# Side-chain substitutions in a minibinder against the LexA repressor

The binder covered a largely helical surface of the bacterial LexA repressor, where a patch of alanine, valine and leucine was bordered by polar side chains and arginine-bearing loops.

Target sequence: MMTSSEFRQIREQLGLTQEELAAALRTTRVSVARYESGMRRISGAVQVAITQLANRTQIPMAGVVAAGLPIEPVTQSEWVEVPPGMVRKGETFALRVKGESMIEDGILPGDLVVVRKQATAHNGQTVVALVNREATIKTYFKRATNIELHPANVAMKPFVVTPEDEFSIEGVLVGVIRHCENA

Starting 67-residue minibinder: SPKRLRLTNKDGETIILTPDDYPPGFDIKEFLESDDDPDEEKRILLSVFASQKGGIDNPDDLKAELV

Co-folded model of the target and the binder:
Amino acid sequence: MMTSSEFRQIREQLGLTQEELAAALRTTRVSVARYESGMRRISGAVQVAITQLANRTQIPMAGVVAAGLPIEPVTQSEWVEVPPGMVRKGETFALRVKGESMIEDGILPGDLVVVRKQATAHNGQTVVALVNREATIKTYFKRATNIELHPANVAMKPFVVTPEDEFSIEGVLVGVIRHCENA
Amino acid sequence: SPKRLRLTNKDGETIILTPDDYPPGFDIKEFLESDDDPDEEKRILLSVFASQKGGIDNPDDLKAELV
């Protein structure tokens, strides 16, 4: 049985106010406040509901990415924690950036790139894509006759995907998580 | 999958949940048939499952049917 303290702790770990959690559970802020104060018993259903919300803030570490190489899958079940807004819809996974080959695109070694798996993208979205079996992270634009992949550095020229290129979108970049150790 | 759940909202929108939409080991049939939880709190859980699955604009006040 979940205690009122455990319920509050999960809400705080999710970074939600009582009002935001109430919206997520489709209940009232007063009900959430009563759960957290112990004025209302937390049933098994409510325990599963809030636990389900918390579990959706972890995503699988699916592989390692370095520009110019195929994506290397990992062979273990590793999960990484991400802000809840990154996992609200569809299948989401993380890739660890290896080496310095993506620095020109603002992606540093050791970064976690959070990707929503999908085969298509809208103009202006940053994608993780394979071009001729080599990984790249670029801003996607579909033009009348071609696809352009724009680097983050606006001084660099876009890559034009031709019909002779093998091209696939692995997903849309949702975010980058970087540990900054300055101590 | 053998334990699917059809959820229908007031507008007639319908989604199907499968075991991948539940926590590991969660028995959806036992949950629906049990009287251990108040109806309001069962609704909360179904709404959370539906919201996370997607494909339904209003995941409130869902009717549930095993399929």

All structures and binding outcomes described here were predictions drawn from a modelled interface, and none was measured.

The binder's second helix supplied most of the starting interface. Its I44, L45 and V48 lay on the nonpolar patch, flanked by E41 near target Y35, R40 and S43, and by binder Q52 near target Q52 and R56. Each variant was compared with its parent, the best design up to that point, and every substitution was in the binder.

## 1. E41W

The E41W variant underperformed the starting design by a wide margin in silico. The glutamate had hydrogen-bonded to target Y35 and S43 and formed a salt bridge with target R40, whereas the variant could not be placed reliably. A bulky, uncharged indole probably could not serve this polar site, and glutamate was retained.

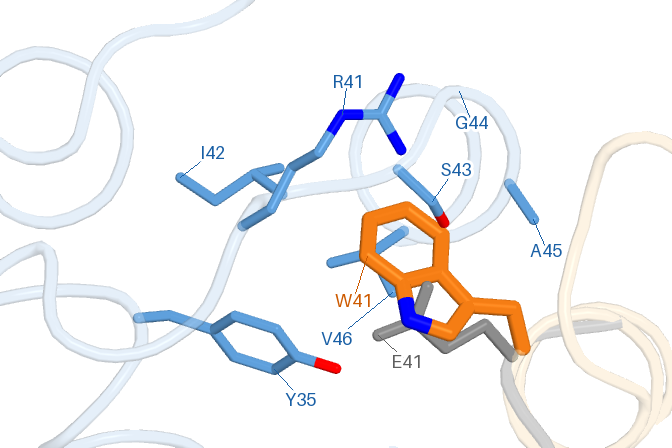
E41W laid onto the parent's pose near target Y35, S43 and V46, with the old side chain gray, the new one orange and target residues blue. Dashes in these pictures mark polar contacts in a single prediction; a bond that most other predictions lack is treated as absent in the text.

## 2. S51A

S51A, in the second helix, outperformed the parent in silico and was carried forward. Serine had made no persistent target contact, and alanine only grazed target R26, while binder R43 lost its hydrogen bond to the R26 backbone. These contacts did not explain the gain, although alanine's preference for helices may have contributed.

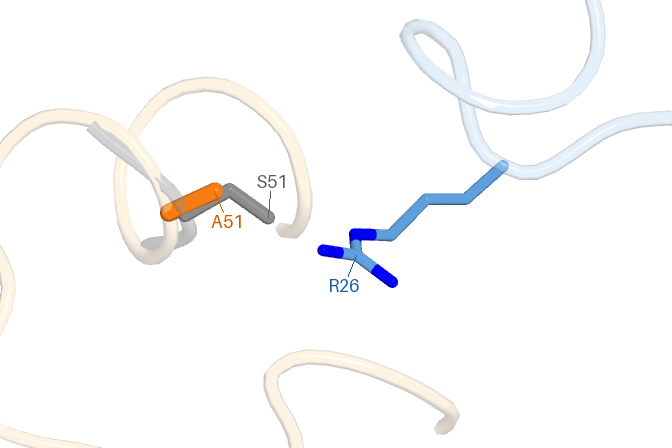
S51A beside target R26.

## 3. L45V

With L45V, the design markedly underperformed in silico. Leucine had rested against target A45, V48 and A49, but valine left the binding arrangement uncertain. The shorter, β-branched side chain may have fallen short of this patch and suited the helix less well.

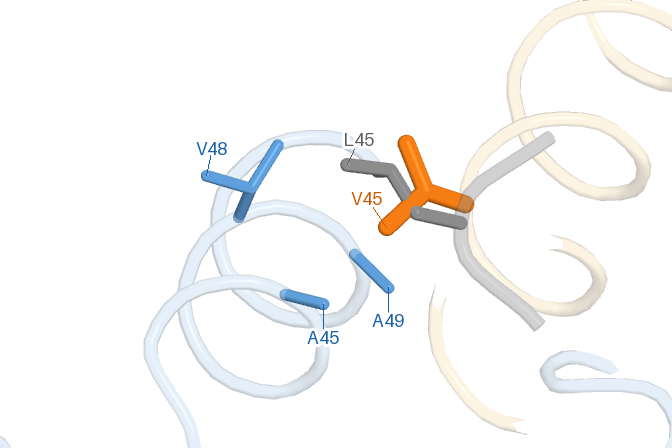
L45V with target A45, V48 and A49.

## 4. Q52E

Q52E underperformed the parent severely in silico. The binder's glutamine had hydrogen-bonded to both the side chain and backbone of target Q52 and lain against target R56. No dependable complex emerged with glutamate, which is similar in size but cannot donate side-chain hydrogen bonds. That loss plausibly outweighed any attraction to the arginine.

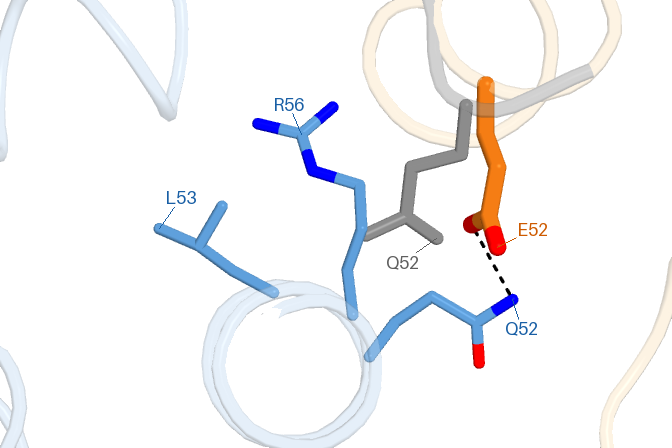
Binder Q52E with target Q52, L53 and R56.

## 5. A51E

The A51E variant underperformed in silico, so alanine stayed. A glancing contact with target R26 became a salt bridge, and binder R43 regained its hydrogen bond to the R26 backbone. These additions did not account for the decline; an exposed ion pair may repay little of the cost of displacing water.

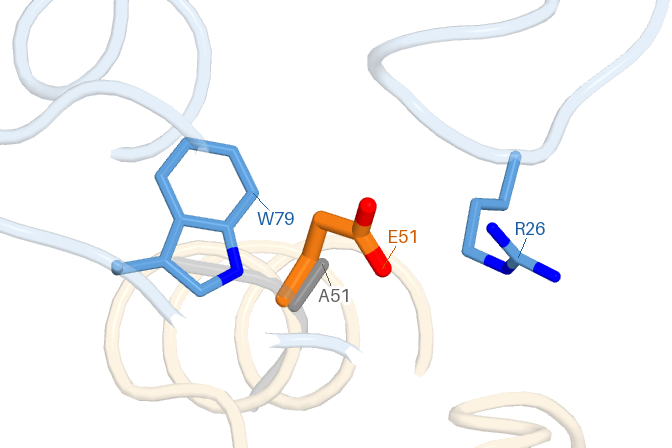
A51E near target R26 and W79, with the parent laid onto the new pose.

## 6. Y22F

The loop substitution Y22F outperformed the parent in silico and joined S51A. Neither ring contacted the target consistently. Elsewhere, binder R43 recovered its bond to the target R26 backbone, while binder F31 lost contact with target A45, binder L45 with target A49, and binder Q52 with the target Q52 backbone. The benefit of removing the hydroxyl was presumably indirect, and these mixed changes did not reveal its source.

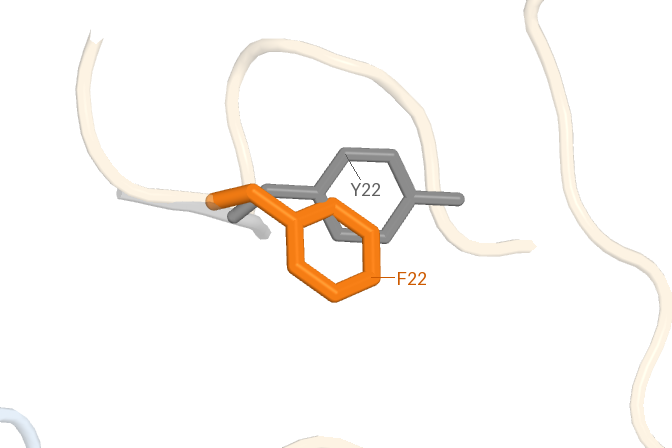
Y22F, with no target residue close enough to be drawn.

## 7. P59I

P59I performed on a par with the parent in silico and was not adopted. Isoleucine lay against target R26 as the loop proline had, and binder V48 gained contact with target Q52. Either nonpolar side chain apparently sufficed beside the arginine.

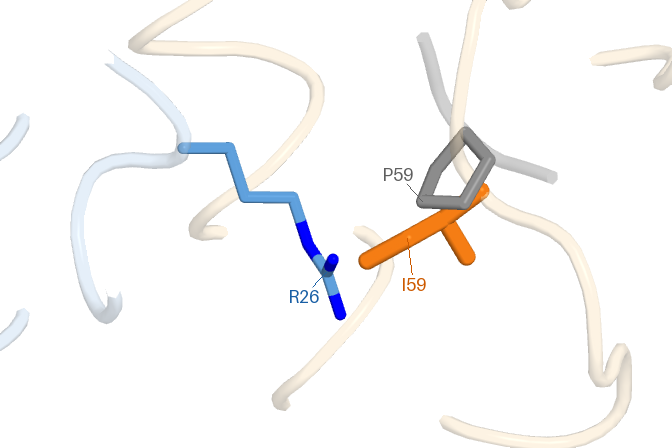
P59I beside target R26.

## 8. I44F

In silico, I44F greatly underperformed the parent. Isoleucine had fitted against target L25 and T27 from the middle of the interface helix, and the variant had no well-defined placement. The rigid phenyl ring was probably too large for that space.

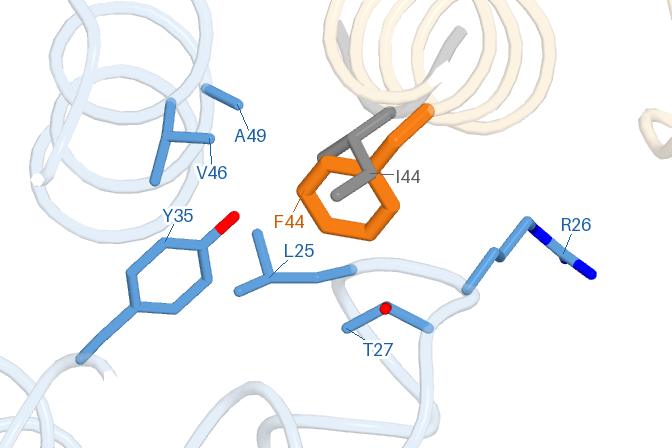
I44F laid onto the parent's pose near target L25, T27, Y35 and V46.

## 9. E40N

E40N produced a design that underperformed in silico. The helical glutamate had only brushed target T27 and R40, and asparagine held no lasting contact. Binder D39 gained a salt bridge with target R40, but binder D37 lost its hydrogen bonds to target S43 and the backbone of G44 and A45. The cost may therefore have arisen in the neighbouring binder loop.

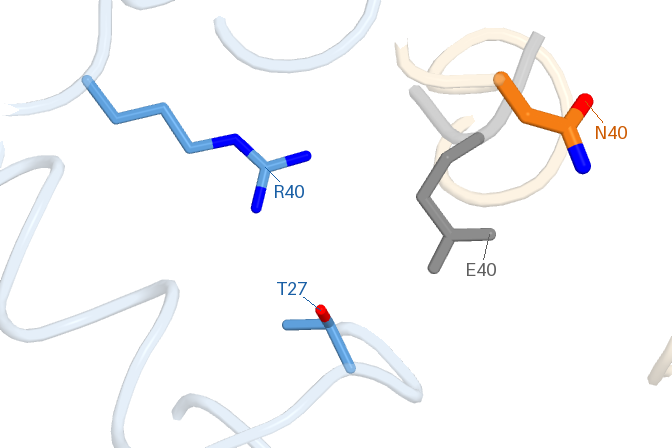
E40N with target T27 and R40.

## 10. V48M

The V48M variant underperformed heavily in silico. Valine had sat against target L25, A49 and L53, whereas methionine gave no credible docked arrangement. Since both are nonpolar, the result suggested that the site also required a compact shape.

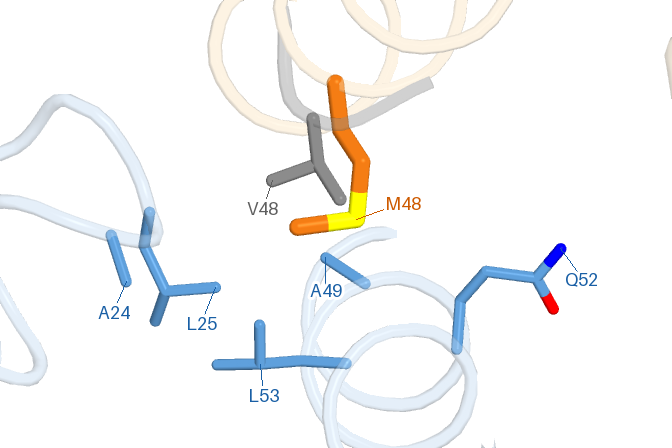
Binder V48M among target L25, A49, Q52 and L53.

## 11. R43D

Reversing a charge through R43D caused the design to underperform in silico. Arginine had hydrogen-bonded to the backbone of target R26, while the short aspartate made no regular contact. Variant 2 had improved despite losing that bond, so aspartate's charge or poor helix propensity may also have mattered.

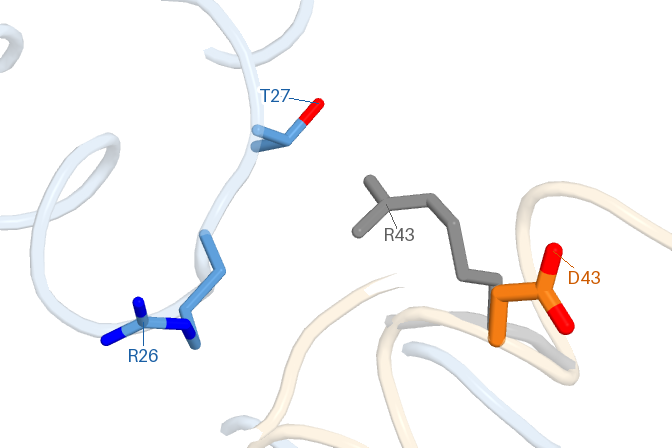
R43D near target R26 and T27.

## 12. Q52W

Q52W underperformed by a large margin in silico. Tryptophan still lay against target R56 but gave up the hydrogen bond and packing with target Q52, and binder E41 no longer packed against target S43. Together with Q52E, this pointed to a need for glutamine's neutral amide.

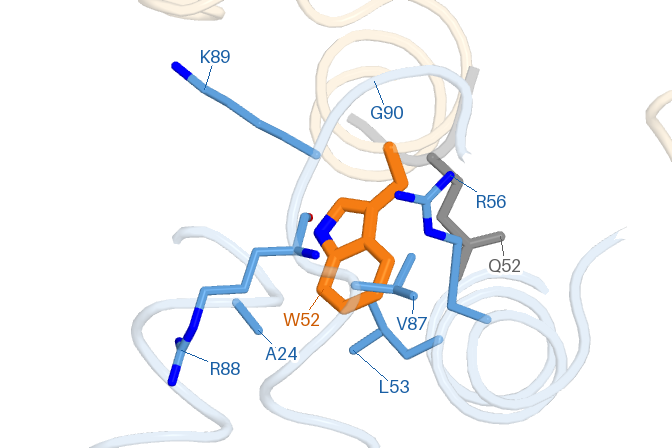
Binder Q52W near target A24, L53 and R56, with the parent laid onto the new pose.

## 13. F49H

The design carrying F49H strongly underperformed in silico. Histidine touched target V48 and Q52 as phenylalanine had, and binder V48 added contact with target Q52, so the contacts offered no explanation. The smaller, more polar ring may have covered this surface less favorably.

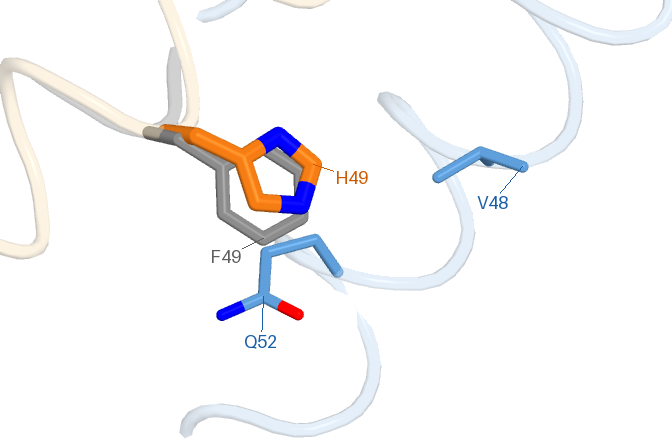
F49H against target V48 and Q52.

## 14. V48Q

V48Q sharply underperformed the parent in silico. Valine's contacts with target L25, A49 and L53 gave way to a complex that could not be modelled with confidence. Glutamine brought a polar group to a hydrophobic site and, like methionine, was probably too long.

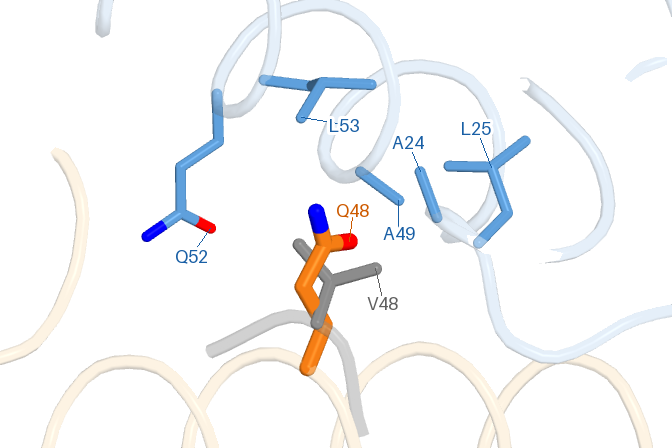
Binder V48Q among target L25, A49, Q52 and L53.

## 15. E41D

The E41D variant outperformed in silico and became the parent. Aspartate preserved the hydrogen bonds to target Y35 and S43, the salt bridge with R40 and the packing against S43 and V46. Packing against target Y35 was lost, as was the bond from binder D37 to target S43. In contrast to tryptophan, the shorter acid may have satisfied the same polar partners with less flexibility to surrender.

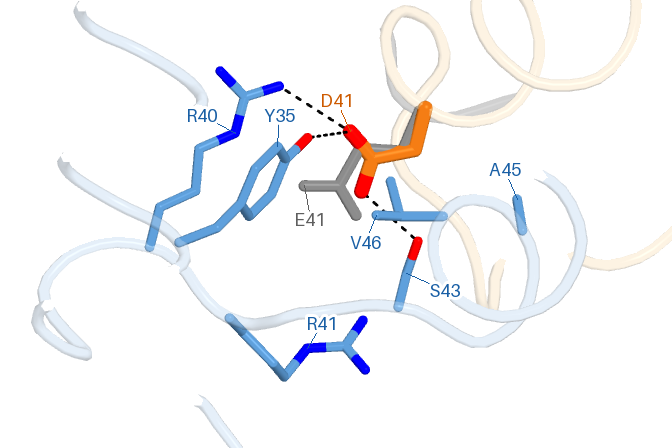
E41D with target Y35, R40, S43 and V46.

## 16. L45Y

L45Y underperformed the new parent in silico. Tyrosine kept leucine's contacts with target A45 and V48, while binder F31, D37 and E40 gained contacts with target A45, S43 and T27, respectively. The decline was not evident from these contacts, but alongside L45V it suggested that leucine's size and nonpolar character matched the patch.

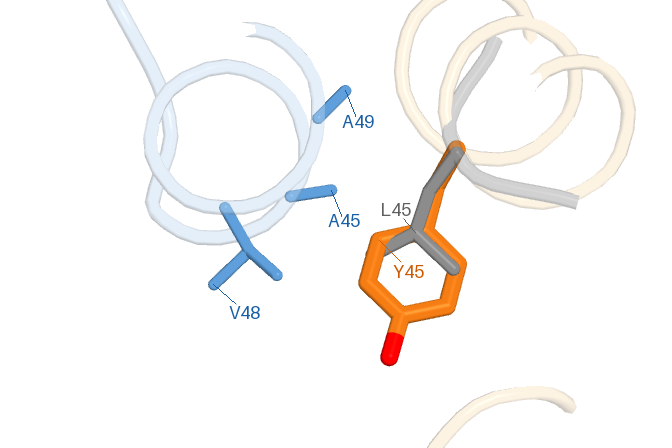
L45Y with target A45, V48 and A49.

## 17. P59D

P59D roughly matched the parent in silico, and proline was kept. Aspartate exchanged packing against target R26 for a salt bridge with it. As isoleucine had also made little difference, this loop position appeared tolerant of varied chemistry.

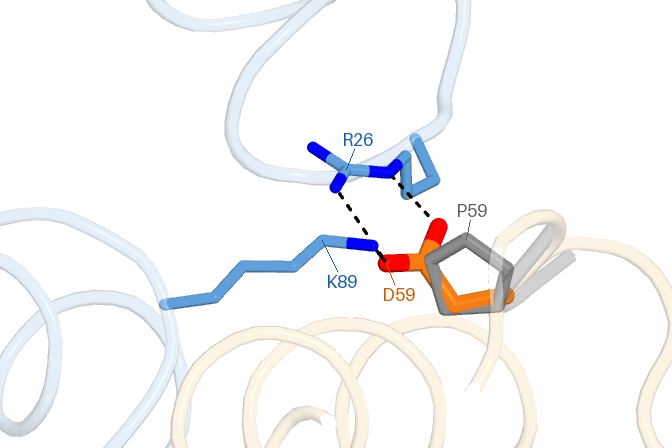
P59D near target R26 and K89, with the parent laid onto the new pose.

## The final design and the preferences of the site

The best design combined Y22F, E41D and S51A. It far outperformed the starting design in silico, and its interface was predicted with confidence.

Final sequence: SPKRLRLTNKDGETIILTPDDFPPGFDIKEFLESDDDPDEDKRILLSVFAAQKGGIDNPDDLKAELV

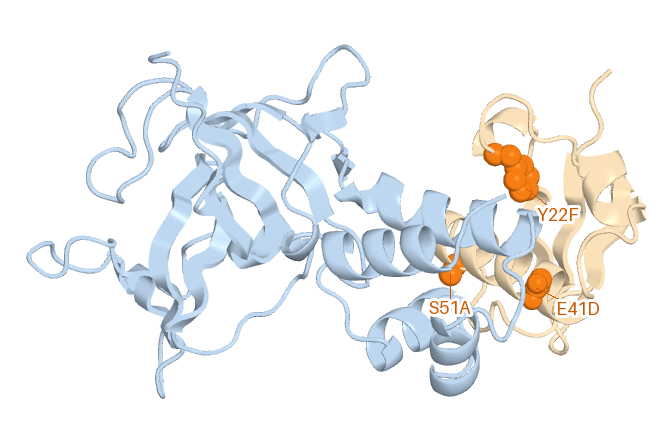
The final complex, with the target pale blue, the binder pale orange and the side chains changed by Y22F, E41D and S51A as orange spheres.

The predictions favored a helix with closely fitted hydrophobic side chains: binder I44 against target L25 and T27, binder L45 against target A45 and V48, binder V48 against target L25, A49 and L53, and binder F49 against target V48 and Q52. On either side, they favored a short acid at binder position 41 for target Y35, R40 and S43, and glutamine at position 52 for target Q52 and R56.

Around this core, the models preferred binder F22, E40, R43 and A51 to the alternatives tried, while position 59 was permissive. Added salt bridges to target R26 brought no predicted benefit. Above all, the predictions argued against changing the size or polarity of the hydrophobic core, or replacing its flanking polar anchors with bulky rings.